# Reading an antibody interface, swap by swap

Our target is an ASCH domain-containing protein from Sphingobacterium: MEHINFSKNWNNKLDCEAFTTLRMPNERYKTGQVFEITLNEESKGCATLVAIKYINLEDITEYIARLDTGCSAEDCKNLIRDIYPKADFTQQRLAYLLFVKSKDN

Our starting binder is an antibody Fv, with heavy and light variable domains: VH: EVQLVQSGAEVKKPGSSVKVSCKASGYGLSDAIISWVRQAPGQGLEWMGEIVNYDGEIYYAQKFQGRVTITADESTSTAYMELSSLRSEDTAVYYCAREDDYYAKVRYWGQGTLVTVSS VL: NFMLTQPHSVSESPGKTVTISCTRSSGSITDGLVQWYQQRPGSAPTTVIYRNNERPSGVPDRFSGSIDSSSNSASLTISGLKTEDEADYYCQSVDKSVKTDVFGGGTKLTVL

The two are predicted to dock like this:
């Protein structure tokens, strides 16, 4: 099973039925795939990746930023630049992933 | 929990090459950055380079450019560092370290691999 | 290219507080996130602070990190010092211009 880790429960989003995350594109992100969600290596259950959008860093809106991180759009962009300090976001897009929690059997 | 297990200690002659492996257990490498850091006896930590497995980018410290090759095999969850044209000053413990993408900047370190370069 | 300069050694008594500095030689300390690693003799390093001031799970809250832009430095502060804190400590940041990681020279902490 694929996993996706979070270092912080930004905006308490991992406690919700649906949540988003902004990541570098990766072949493992496929719609319909179930992921184990971890927070600091502790399981928060499983979620299905239901949608992917590819967006430019500079196009992050207040809607995206406030829900995803609890931060302003500008603070969210700066956080991403600090986390991926070697990336060139004038040429590199982000994957905006939408997860919905599973009731796994 | 992710663990990194490195290959065993090696004794090498000057002018040869060494290839150190770093196998991840638990989760695969596809979302990880694997960096290589060495430590000569009694000295500090020295960053050699890294492979960013989610986009395939590889970065090297300028000091090692041309002598170091960093690769990964996602099918075996194993990263490699090869250092060529070995000299006595390359005697060190070589560490691999893992950090995940965006939300996990915490580094998890392998146990280290001693490489001794002597005639 | 920049260097991160740490004191070679610091010492302090159990129960006291120690601060280890990490000064960036050029550009701003705020240009990259700072991590701190603890290394006990014969062991691999472990992360005690990441993203300037965050603690990984399992690291006691007596470890804290800070940034001082006026002195262009980061600091690791260990309060309530214990004998088990005796180790080498390294700061680390990123040089975005050449896309490399930079480690400080390391600080030997002795708990007397």
């Amino acid at each position: 099973m694929e996993h996706i880790n979070f270092s912080k429960n930004w905006n308490n989003k991992l406690d919700c039925e649906a949540f988003t995350t902004l990541r570098m594109p990766n072949e493992r992100y496929k719609t319909g795939q179930v992921f184990e969600i971890t927070l600091n290596e502790e399981s928060k259950g499983c979620a299905t990746l239901v949608a992917i959008k590819y967006i430019n860093l500079e196009d992050i809106t207040e809607y995206i930023a406030r829900l995803d991180t609890g931060c302003s759009a500008e603070d969210c962009k700066n956080l991403i630049r600090d986390i991926y300090p070697k990336a060139d976001f004038t040429q590199q897009r982000l994957a905006y992933l939408l997860f919905v929690k599973s009731k796994d059997n | 929990e992710v663990q990194l297990v490195q290959s065993g200690a090696e004794v090498k002659k000057p002018g040869s090459s060494v290839k150190v492996s770093c196998k991840a257990s638990g989760y695969g490498l596809s979302d990880a950055i694997i960096s290589w850091v060495r430590q000569a006896p009694g000295q500090g930590l020295e960053w050699m380079g890294e492979i960013v497995n989610y986009d395939g980018e590889i970065y090297y410290a300028q000091k090692f450019q041309g002598r170091v090759t960093i690769t990964a095999d996602e099918s075996t969850s194993t990263a490699y560092m090869e250092l060529s044209s070995l000299r006595s000053e390359d005697t060190a413990v070589y560490y691999c370290a893992r950090e995940d993408d965006y939300y996990a900047k915490v580094r998890y370190w392998g146990q280290g691999t001693l490489v001794t370069v002597s005639s | 290219n920049f260097m991160l300069t740490q004191p070679h050694s610091v010492s302090e008594s159990p129960g006291k507080t120690v601060t280890i500095s990490c000064t960036r030689s050029s550009g701003s300390i705020t240009d990259g996130l700072v991590q701190w690693y603890q290394q006990r003799p014969g062991s691999a390093p472990t992360t005690v602070i990441y993203r300037n001031n965050e603690r990984p799970s399992g690291v006691p809250d007596r470890f804290s990190g800070s940034i001082d832009s006026s002195s262009n430095s980061a600091s690791l502060t260990i309060s309530g010092l214990k004998t088990e804190d005796e180790a080498d400590y390294y700061c680390q940041s990123v040089d975005k211009s050449v896309k490399t990681d930079v480690f400080g020279g390391g600080t030997k902490l002795t708990v007397l």

Now the site, with residues numbered sequentially along each chain. The heavy-chain CDR3 loop lies among target Trp10, Arg23, Ile83 and Tyr84, while heavy-chain CDR2 reaches target Met24. The light chain meets target Asp82 and Pro85, and both chains converge on target Lys86.

Every structure and outcome here is a model's prediction, and none comes from an experiment. We compare each design with the best so far, which I call the template.

## 1. Light-chain Lys96 to Phe

It would seem that swapping light-chain Lys96 to Phe leaves predicted affinity far lower. This CDR3 lysine forms a salt bridge with target Asp82 and rests against Pro85. A phenyl ring cannot supply that charge, which may explain the loss, but the new complex is too uncertain to inspect.

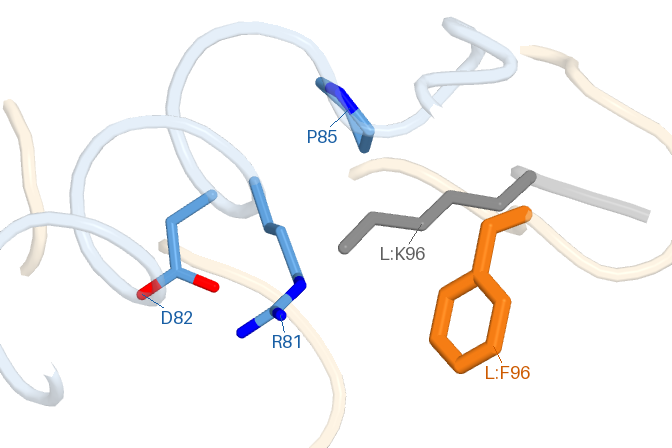
Light-chain Lys96 (gray) to Phe (orange), with target Arg81, Asp82 and Pro85 in blue. Dashes in these pictures mark polar contacts in a single prediction; the text follows the consensus of the predictions, so the two can differ.

## 2. Heavy-chain Tyr103 to Thr, light-chain Lys99 to Glu

Consider heavy-chain Tyr103 to Thr with light-chain Lys99 to Glu. Relative to the template, computed affinity is sharply lowered. The tyrosine, in CDR3, contacts target Phe6 and Trp10 and hydrogen-bonds to Asp68; the lysine bonds to the backbone of target Lys86. Either loss could matter, and we have no reliable structure to consult.

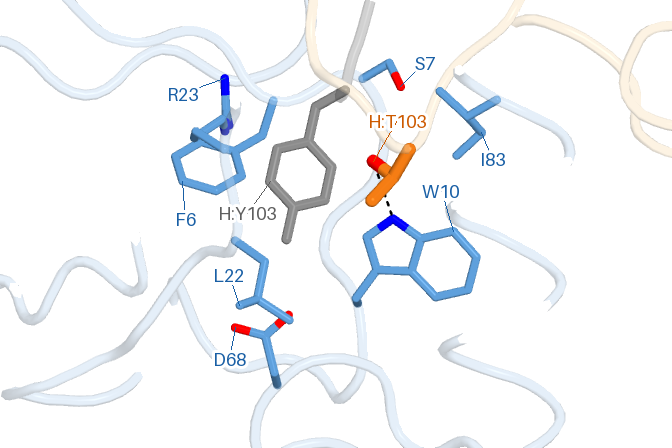
Heavy-chain Tyr103 to Thr, with target Phe6, Trp10 and Asp68.

## 3. Heavy-chain Lys105 to Met, light-chain Leu33 to Lys

Assuming the binder acquires heavy-chain Lys105 to Met and light-chain Leu33 to Lys, the complex is expected to be about as stable as before. The new lysine, in CDR1, gains a salt bridge to target Asp82. The methionine also touches that aspartate but gives up a hydrogen bond to the backbone of target Ile83. Perhaps gains and losses cancel. We keep the starting template.

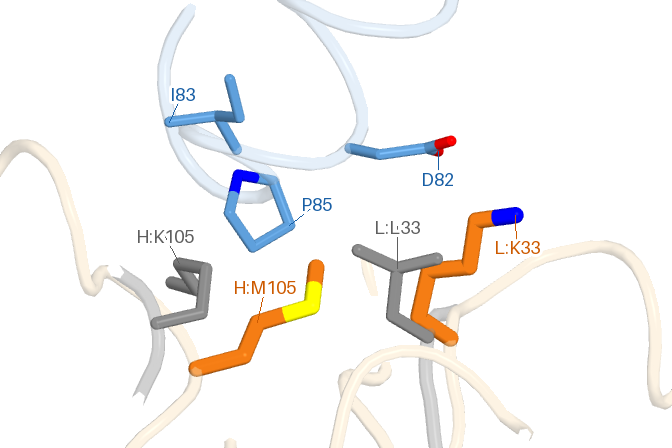
Heavy-chain Lys105 to Met and light-chain Leu33 to Lys, beside target Asp82 and Ile83.

## 4. Heavy-chain Tyr102 to Asp

When heavy-chain Tyr102 to Asp enters the template, predicted binding improves. The tyrosine lies against target Leu79, Ile80, Ile83 and Tyr84, whereas the aspartate hydrogen-bonds to target Asn5 and, through its backbone, Ser7. Next door, heavy-chain Asp101 gains hydrogen bonds to target Arg23, Met24 and Tyr84. A small polar residue apparently lets the loop settle differently. We carry this swap forward.

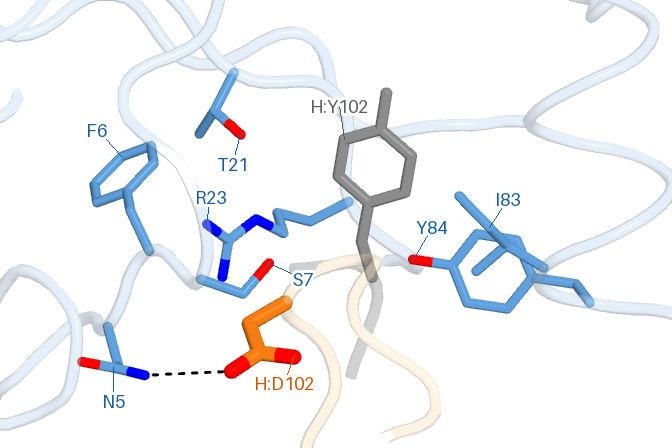
Heavy-chain Tyr102 to Asp, with target Asn5, Ser7, Ile83 and Tyr84.

## 5. Light-chain Val94 to Gln

Following light-chain Val94 to Gln, the binder is predicted to bind far more weakly. Both side chains touch target Pro85, so the contacts do not explain the drop. A compact, nonpolar valine may simply suit a proline ring better than a long amide that must shed water.

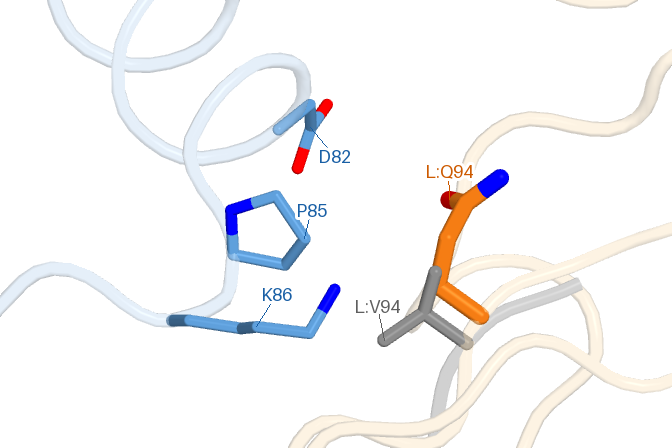
Light-chain Val94 to Gln, near target Asp82, Pro85 and Lys86.

## 6. Heavy-chain Tyr27 to Ser and Asp101 to Gln

Swap heavy-chain Tyr27 to Ser and Asp101 to Gln, and the modelled binder engages its target far less readily. Glutamine preserves the hydrogen bonds to target Arg23, Met24 and Tyr84. In CDR1, serine only grazes target His3, where tyrosine sits snugly. Lost ring packing is a plausible cost, though we cannot separate the swaps.

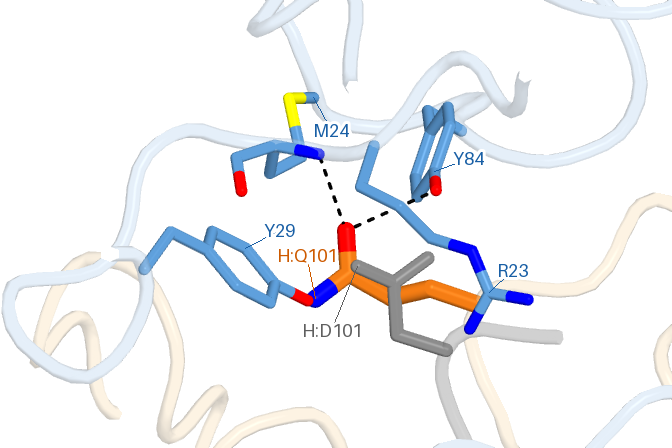
Heavy-chain Asp101 to Gln, with target Arg23, Met24 and Tyr84.

## 7. Heavy-chain Asp101 to Tyr, light-chain Thr100 to Glu

It would seem that heavy-chain Asp101 to Tyr plus light-chain Thr100 to Glu leaves computed affinity lower. The tyrosine still reaches target Tyr84 but loses the aspartate's bonds to Arg23 and Met24, suggesting that a bulky ring fits this polar network poorly. The light-chain position only brushes target Lys86, before and after.

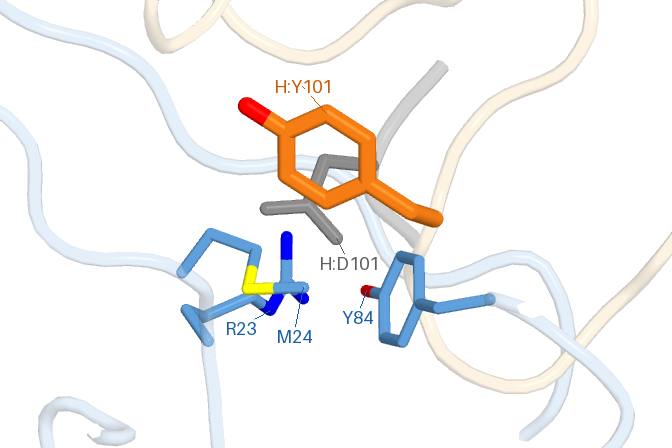
Heavy-chain Asp101 to Tyr, beside target Arg23, Met24 and Tyr84.

## 8. Heavy-chain Glu50 to Lys, light-chain Leu33 to Val

Now consider heavy-chain Glu50 to Lys with light-chain Leu33 to Val. Predicted affinity falls far below the template's. The CDR2 glutamate pairs with target Lys86, so reversing its charge probably turns attraction into repulsion. The shorter valine might also lose leucine's contact with target Asp82. Both ideas are tentative, since this binder cannot be placed with confidence.

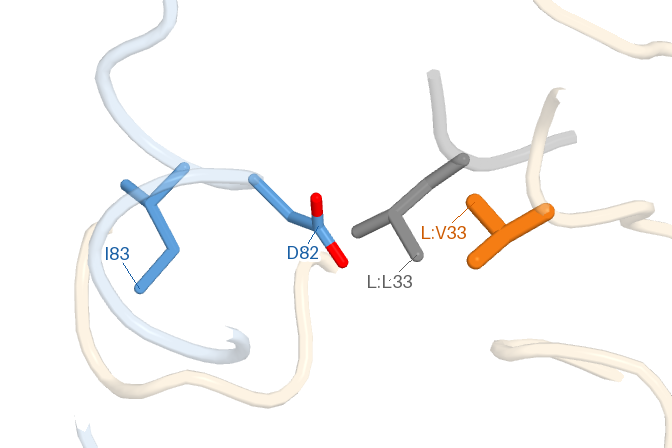
Light-chain Leu33 to Val, near target Asp82 and Ile83.

## 9. Light-chain Arg51 to Trp and Asp101 to Glu

If the binder acquires light-chain Arg51 to Trp and Asp101 to Glu, the modelled complex is much less stable. In CDR2, tryptophan removes a positive charge near target Lys8, keeps contact with Trp10 and adds Ile83, all of which looks helpful. But the glutamate loses aspartate's salt bridge to target Lys86. Length may matter here as well as charge.

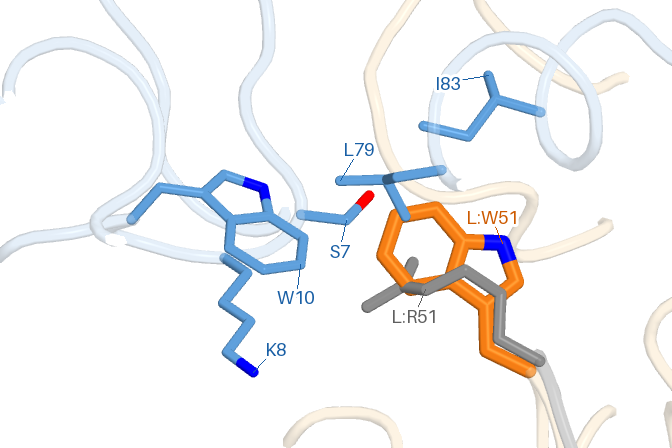
Light-chain Arg51 to Trp, with target Lys8, Trp10 and Ile83.

## 10. Heavy-chain Asp55 to Leu and Glu57 to Ile

When we introduce heavy-chain Asp55 to Leu and Glu57 to Ile, predicted binding improves greatly. Neither CDR2 acid has a lasting contact with the target. Leucine now nestles against target Met24 and Gln92, while isoleucine still finds no steady partner. Nonpolar packing on methionine is an attractive explanation, although shedding negative charge may contribute. Both swaps join the template.

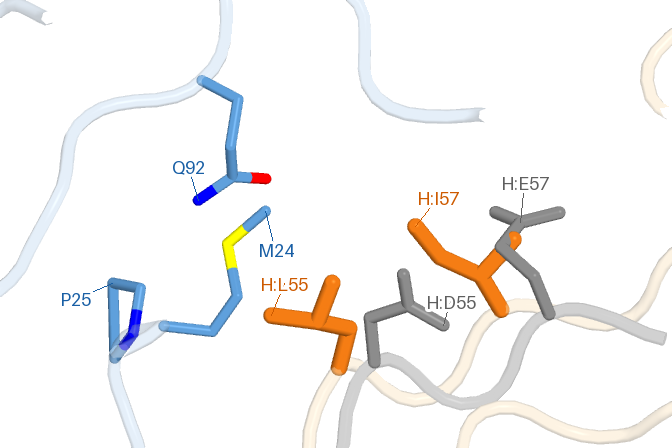
Heavy-chain Asp55 to Leu and Glu57 to Ile, with target Met24, Pro25 and Gln92.

## 11. Heavy-chain Tyr103 to Ser and Lys105 to Glu

Following heavy-chain Tyr103 to Ser and Lys105 to Glu, the binder is expected to bind more weakly. In the current template, this tyrosine lies among target Trp10, Leu79, Ile83 and Tyr84 and hydrogen-bonds to the backbone of Leu22. Serine hardly reaches that pocket, and glutamate loses lysine's hold on target Ile83. Both losses may count.

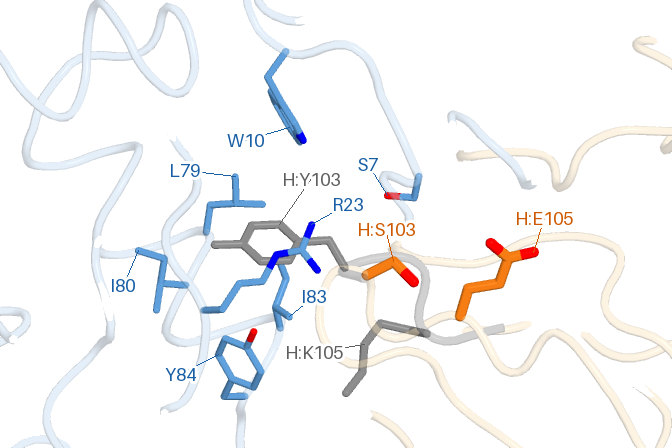
Heavy-chain Tyr103 to Ser and Lys105 to Glu, with target Trp10, Leu79, Ile83 and Tyr84.

## 12. Heavy-chain Tyr103 to Leu

Change heavy-chain Tyr103 to Leu, and the binder is predicted to bind less readily. Leucine keeps contact with target Trp10 and Ile83 but loses Leu79, Tyr84 and the bond to Leu22. Because this swap comes alone, we can assign the loss to it. The pocket seems to reward reach and a polar tip as well as hydrophobicity.

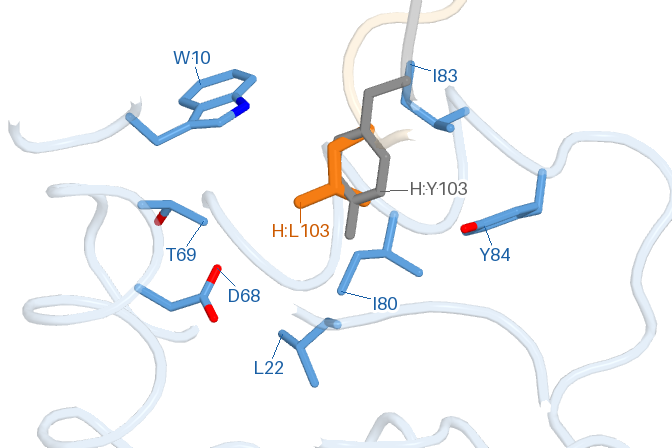
Heavy-chain Tyr103 to Leu, among target Trp10, Leu22, Ile83 and Tyr84.

## 13. Heavy-chain Tyr59 to Phe and Tyr103 to Arg

It appears that heavy-chain Tyr59 to Phe with Tyr103 to Arg leaves modelled affinity lower. Phenylalanine retains the CDR2 contact with target Lys86. Arginine keeps the bond to target Leu22 and forms a salt bridge with Asp68, but loses much of the ring's packing and approaches positively charged target Lys13. The salt bridge may not cover those costs.

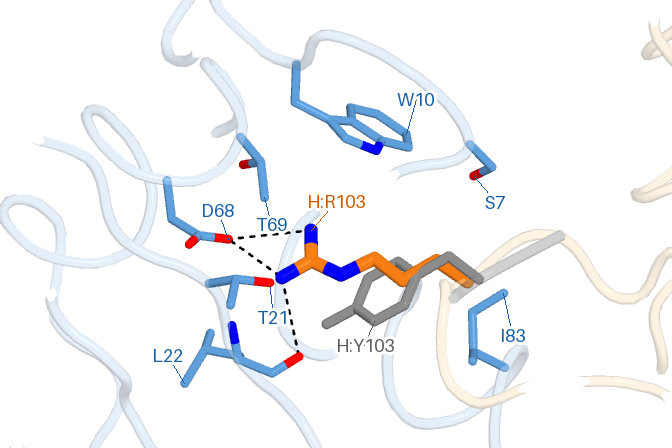
Heavy-chain Tyr103 to Arg, with target Trp10, Leu22 and Asp68.

## 14. Heavy-chain Tyr103 to Met and Ala104 to Asp

Take heavy-chain Tyr103 to Met together with Ala104 to Asp. Against the template, predicted affinity is lowered. Methionine touches target Trp10, Thr69, Leu79 and Ile83 but lacks the hydrogen bond to Leu22. Where alanine just skims target Ser7, aspartate presses against Ser7 and Lys8 and hydrogen-bonds to Trp10. One swap could be masking the other.

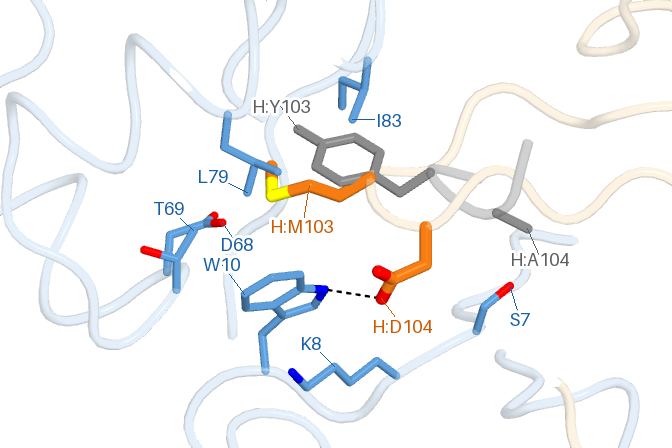
Heavy-chain Tyr103 to Met and Ala104 to Asp, with target Ser7, Lys8, Trp10 and Ile83.

## 15. Light-chain Arg51 to Glu and Lys96 to Arg

Assuming light-chain Arg51 to Glu and Lys96 to Arg, the computed complex becomes less stable. The new arginine preserves lysine's contacts with target Asp82 and Pro85 and adds a bond to the backbone of Arg81. The glutamate forfeits a hydrogen bond to target Ser7, and heavy-chain CDR3 loses contacts too. Those losses may outweigh the gain.

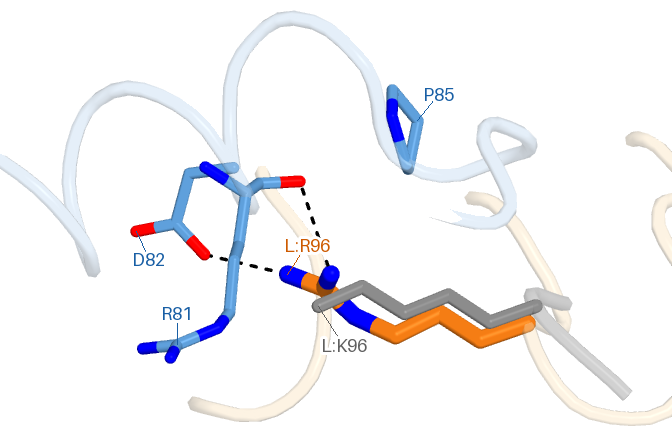
Light-chain Lys96 to Arg, beside target Arg81, Asp82 and Pro85.

## 16. Heavy-chain Tyr54 to Met, light-chain Lys99 to Glu

When heavy-chain Tyr54 to Met and light-chain Lys99 to Glu are introduced, predicted binding weakens. Methionine maintains the CDR2 contacts with target Met24 and Asn26. Glutamate stays against target Lys86 but loses the hydrogen bond to its backbone. An acid beside a lysine sounds appealing, yet this spot may need a hydrogen-bond donor instead.

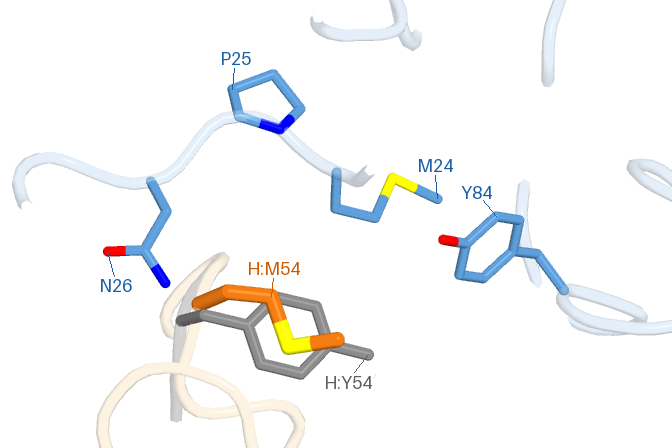
Heavy-chain Tyr54 to Met, near target Met24 and Asn26.

## 17. Heavy-chain Tyr103 to Pro and Ala104 to Asn

After heavy-chain Tyr103 to Pro and Ala104 to Asn, the modelled binder holds its target far more weakly. Asparagine rests on target Ser7. Proline touches target Arg23 and Ile83 but abandons the rest of the tyrosine's pocket. Its ring also restricts the backbone, which may explain why neighbouring heavy-chain Asp102 changes contacts.

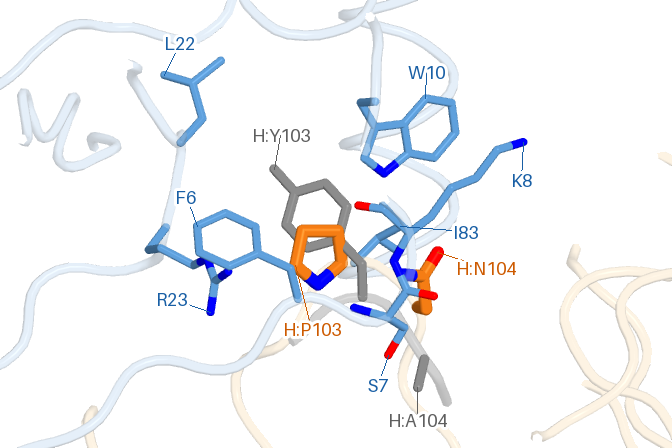
Heavy-chain Tyr103 to Pro and Ala104 to Asn, with target Ser7, Trp10, Arg23 and Ile83.

## 18. Heavy-chain Asn53 to Val and Ala104 to Asp

Swap heavy-chain Asn53 to Val and Ala104 to Asp, and the binder is predicted to bind more readily. The CDR2 position has no persistent target contact either way. The aspartate again meets target Ser7 and Lys8 and hydrogen-bonds to Trp10, this time with heavy-chain Tyr103 intact. Meanwhile, heavy-chain Asp102 leaves target Asn5 and gains a salt bridge to Arg23. The contacts point to the new aspartate, though valine could help indirectly. We keep both.

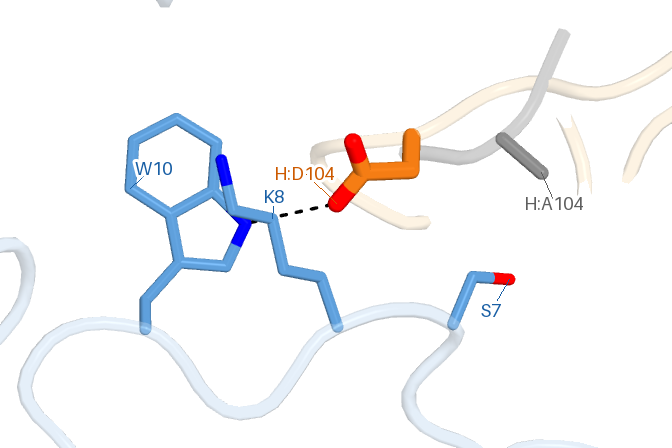
Heavy-chain Ala104 to Asp, with target Ser7, Lys8 and Trp10.

## What this target wants

Design 18 is the best of the series, with predicted binding far better than the start. It carries heavy-chain Asn53 to Val, Asp55 to Leu, Glu57 to Ile, Tyr102 to Asp and Ala104 to Asp, with the light chain unchanged.

Here is its sequence: VH: EVQLVQSGAEVKKPGSSVKVSCKASGYGLSDAIISWVRQAPGQGLEWMGEIVVYLGIIYYAQKFQGRVTITADESTSTAYMELSSLRSEDTAVYYCAREDDDYDKVRYWGQGTLVTVSS VL: NFMLTQPHSVSESPGKTVTISCTRSSGSITDGLVQWYQQRPGSAPTTVIYRNNERPSGVPDRFSGSIDSSSNSASLTISGLKTEDEADYYCQSVDKSVKTDVFGGGTKLTVL

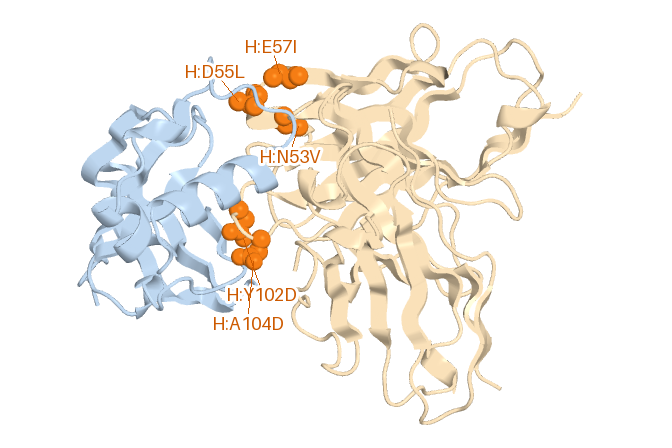
The whole final complex, with the target pale blue, the binder pale orange and side chains that differ from the start as orange spheres.

The predictions favor a heavy-chain CDR3 with a tyrosine flanked by short acids. Heavy-chain Tyr103 places its ring among target Trp10, Leu79 and Ile83 and hydrogen-bonds to Leu22 and Asp68. Around it, heavy-chain Asp101, Asp102 and Asp104 satisfy polar groups on target Ser7, Trp10, Arg23 and Tyr84. In heavy-chain CDR2, the preference seems to be nonpolar surface, with Tyr54 and Leu55 covering target Met24.

They also favor keeping the residues around target Pro85 and Lys86. Heavy-chain Glu50 and light-chain Asp101 supply negative charge, light-chain Val94 offers compact packing, light-chain Lys96 lies along the proline, and light-chain Lys99 donates a hydrogen bond to the target backbone.

The clearest things to avoid, since each is tested alone, are leucine at heavy-chain 103, glutamine at light-chain 94 and phenylalanine at light-chain 96. With less certainty, the paired swaps argue against other replacements of heavy-chain Tyr103 or Asp101, shrinking heavy-chain Tyr27, and altering the charge or reach of the partners of target Lys86. On this surface, the predictions favor adding contacts around those anchors while leaving the anchors in place.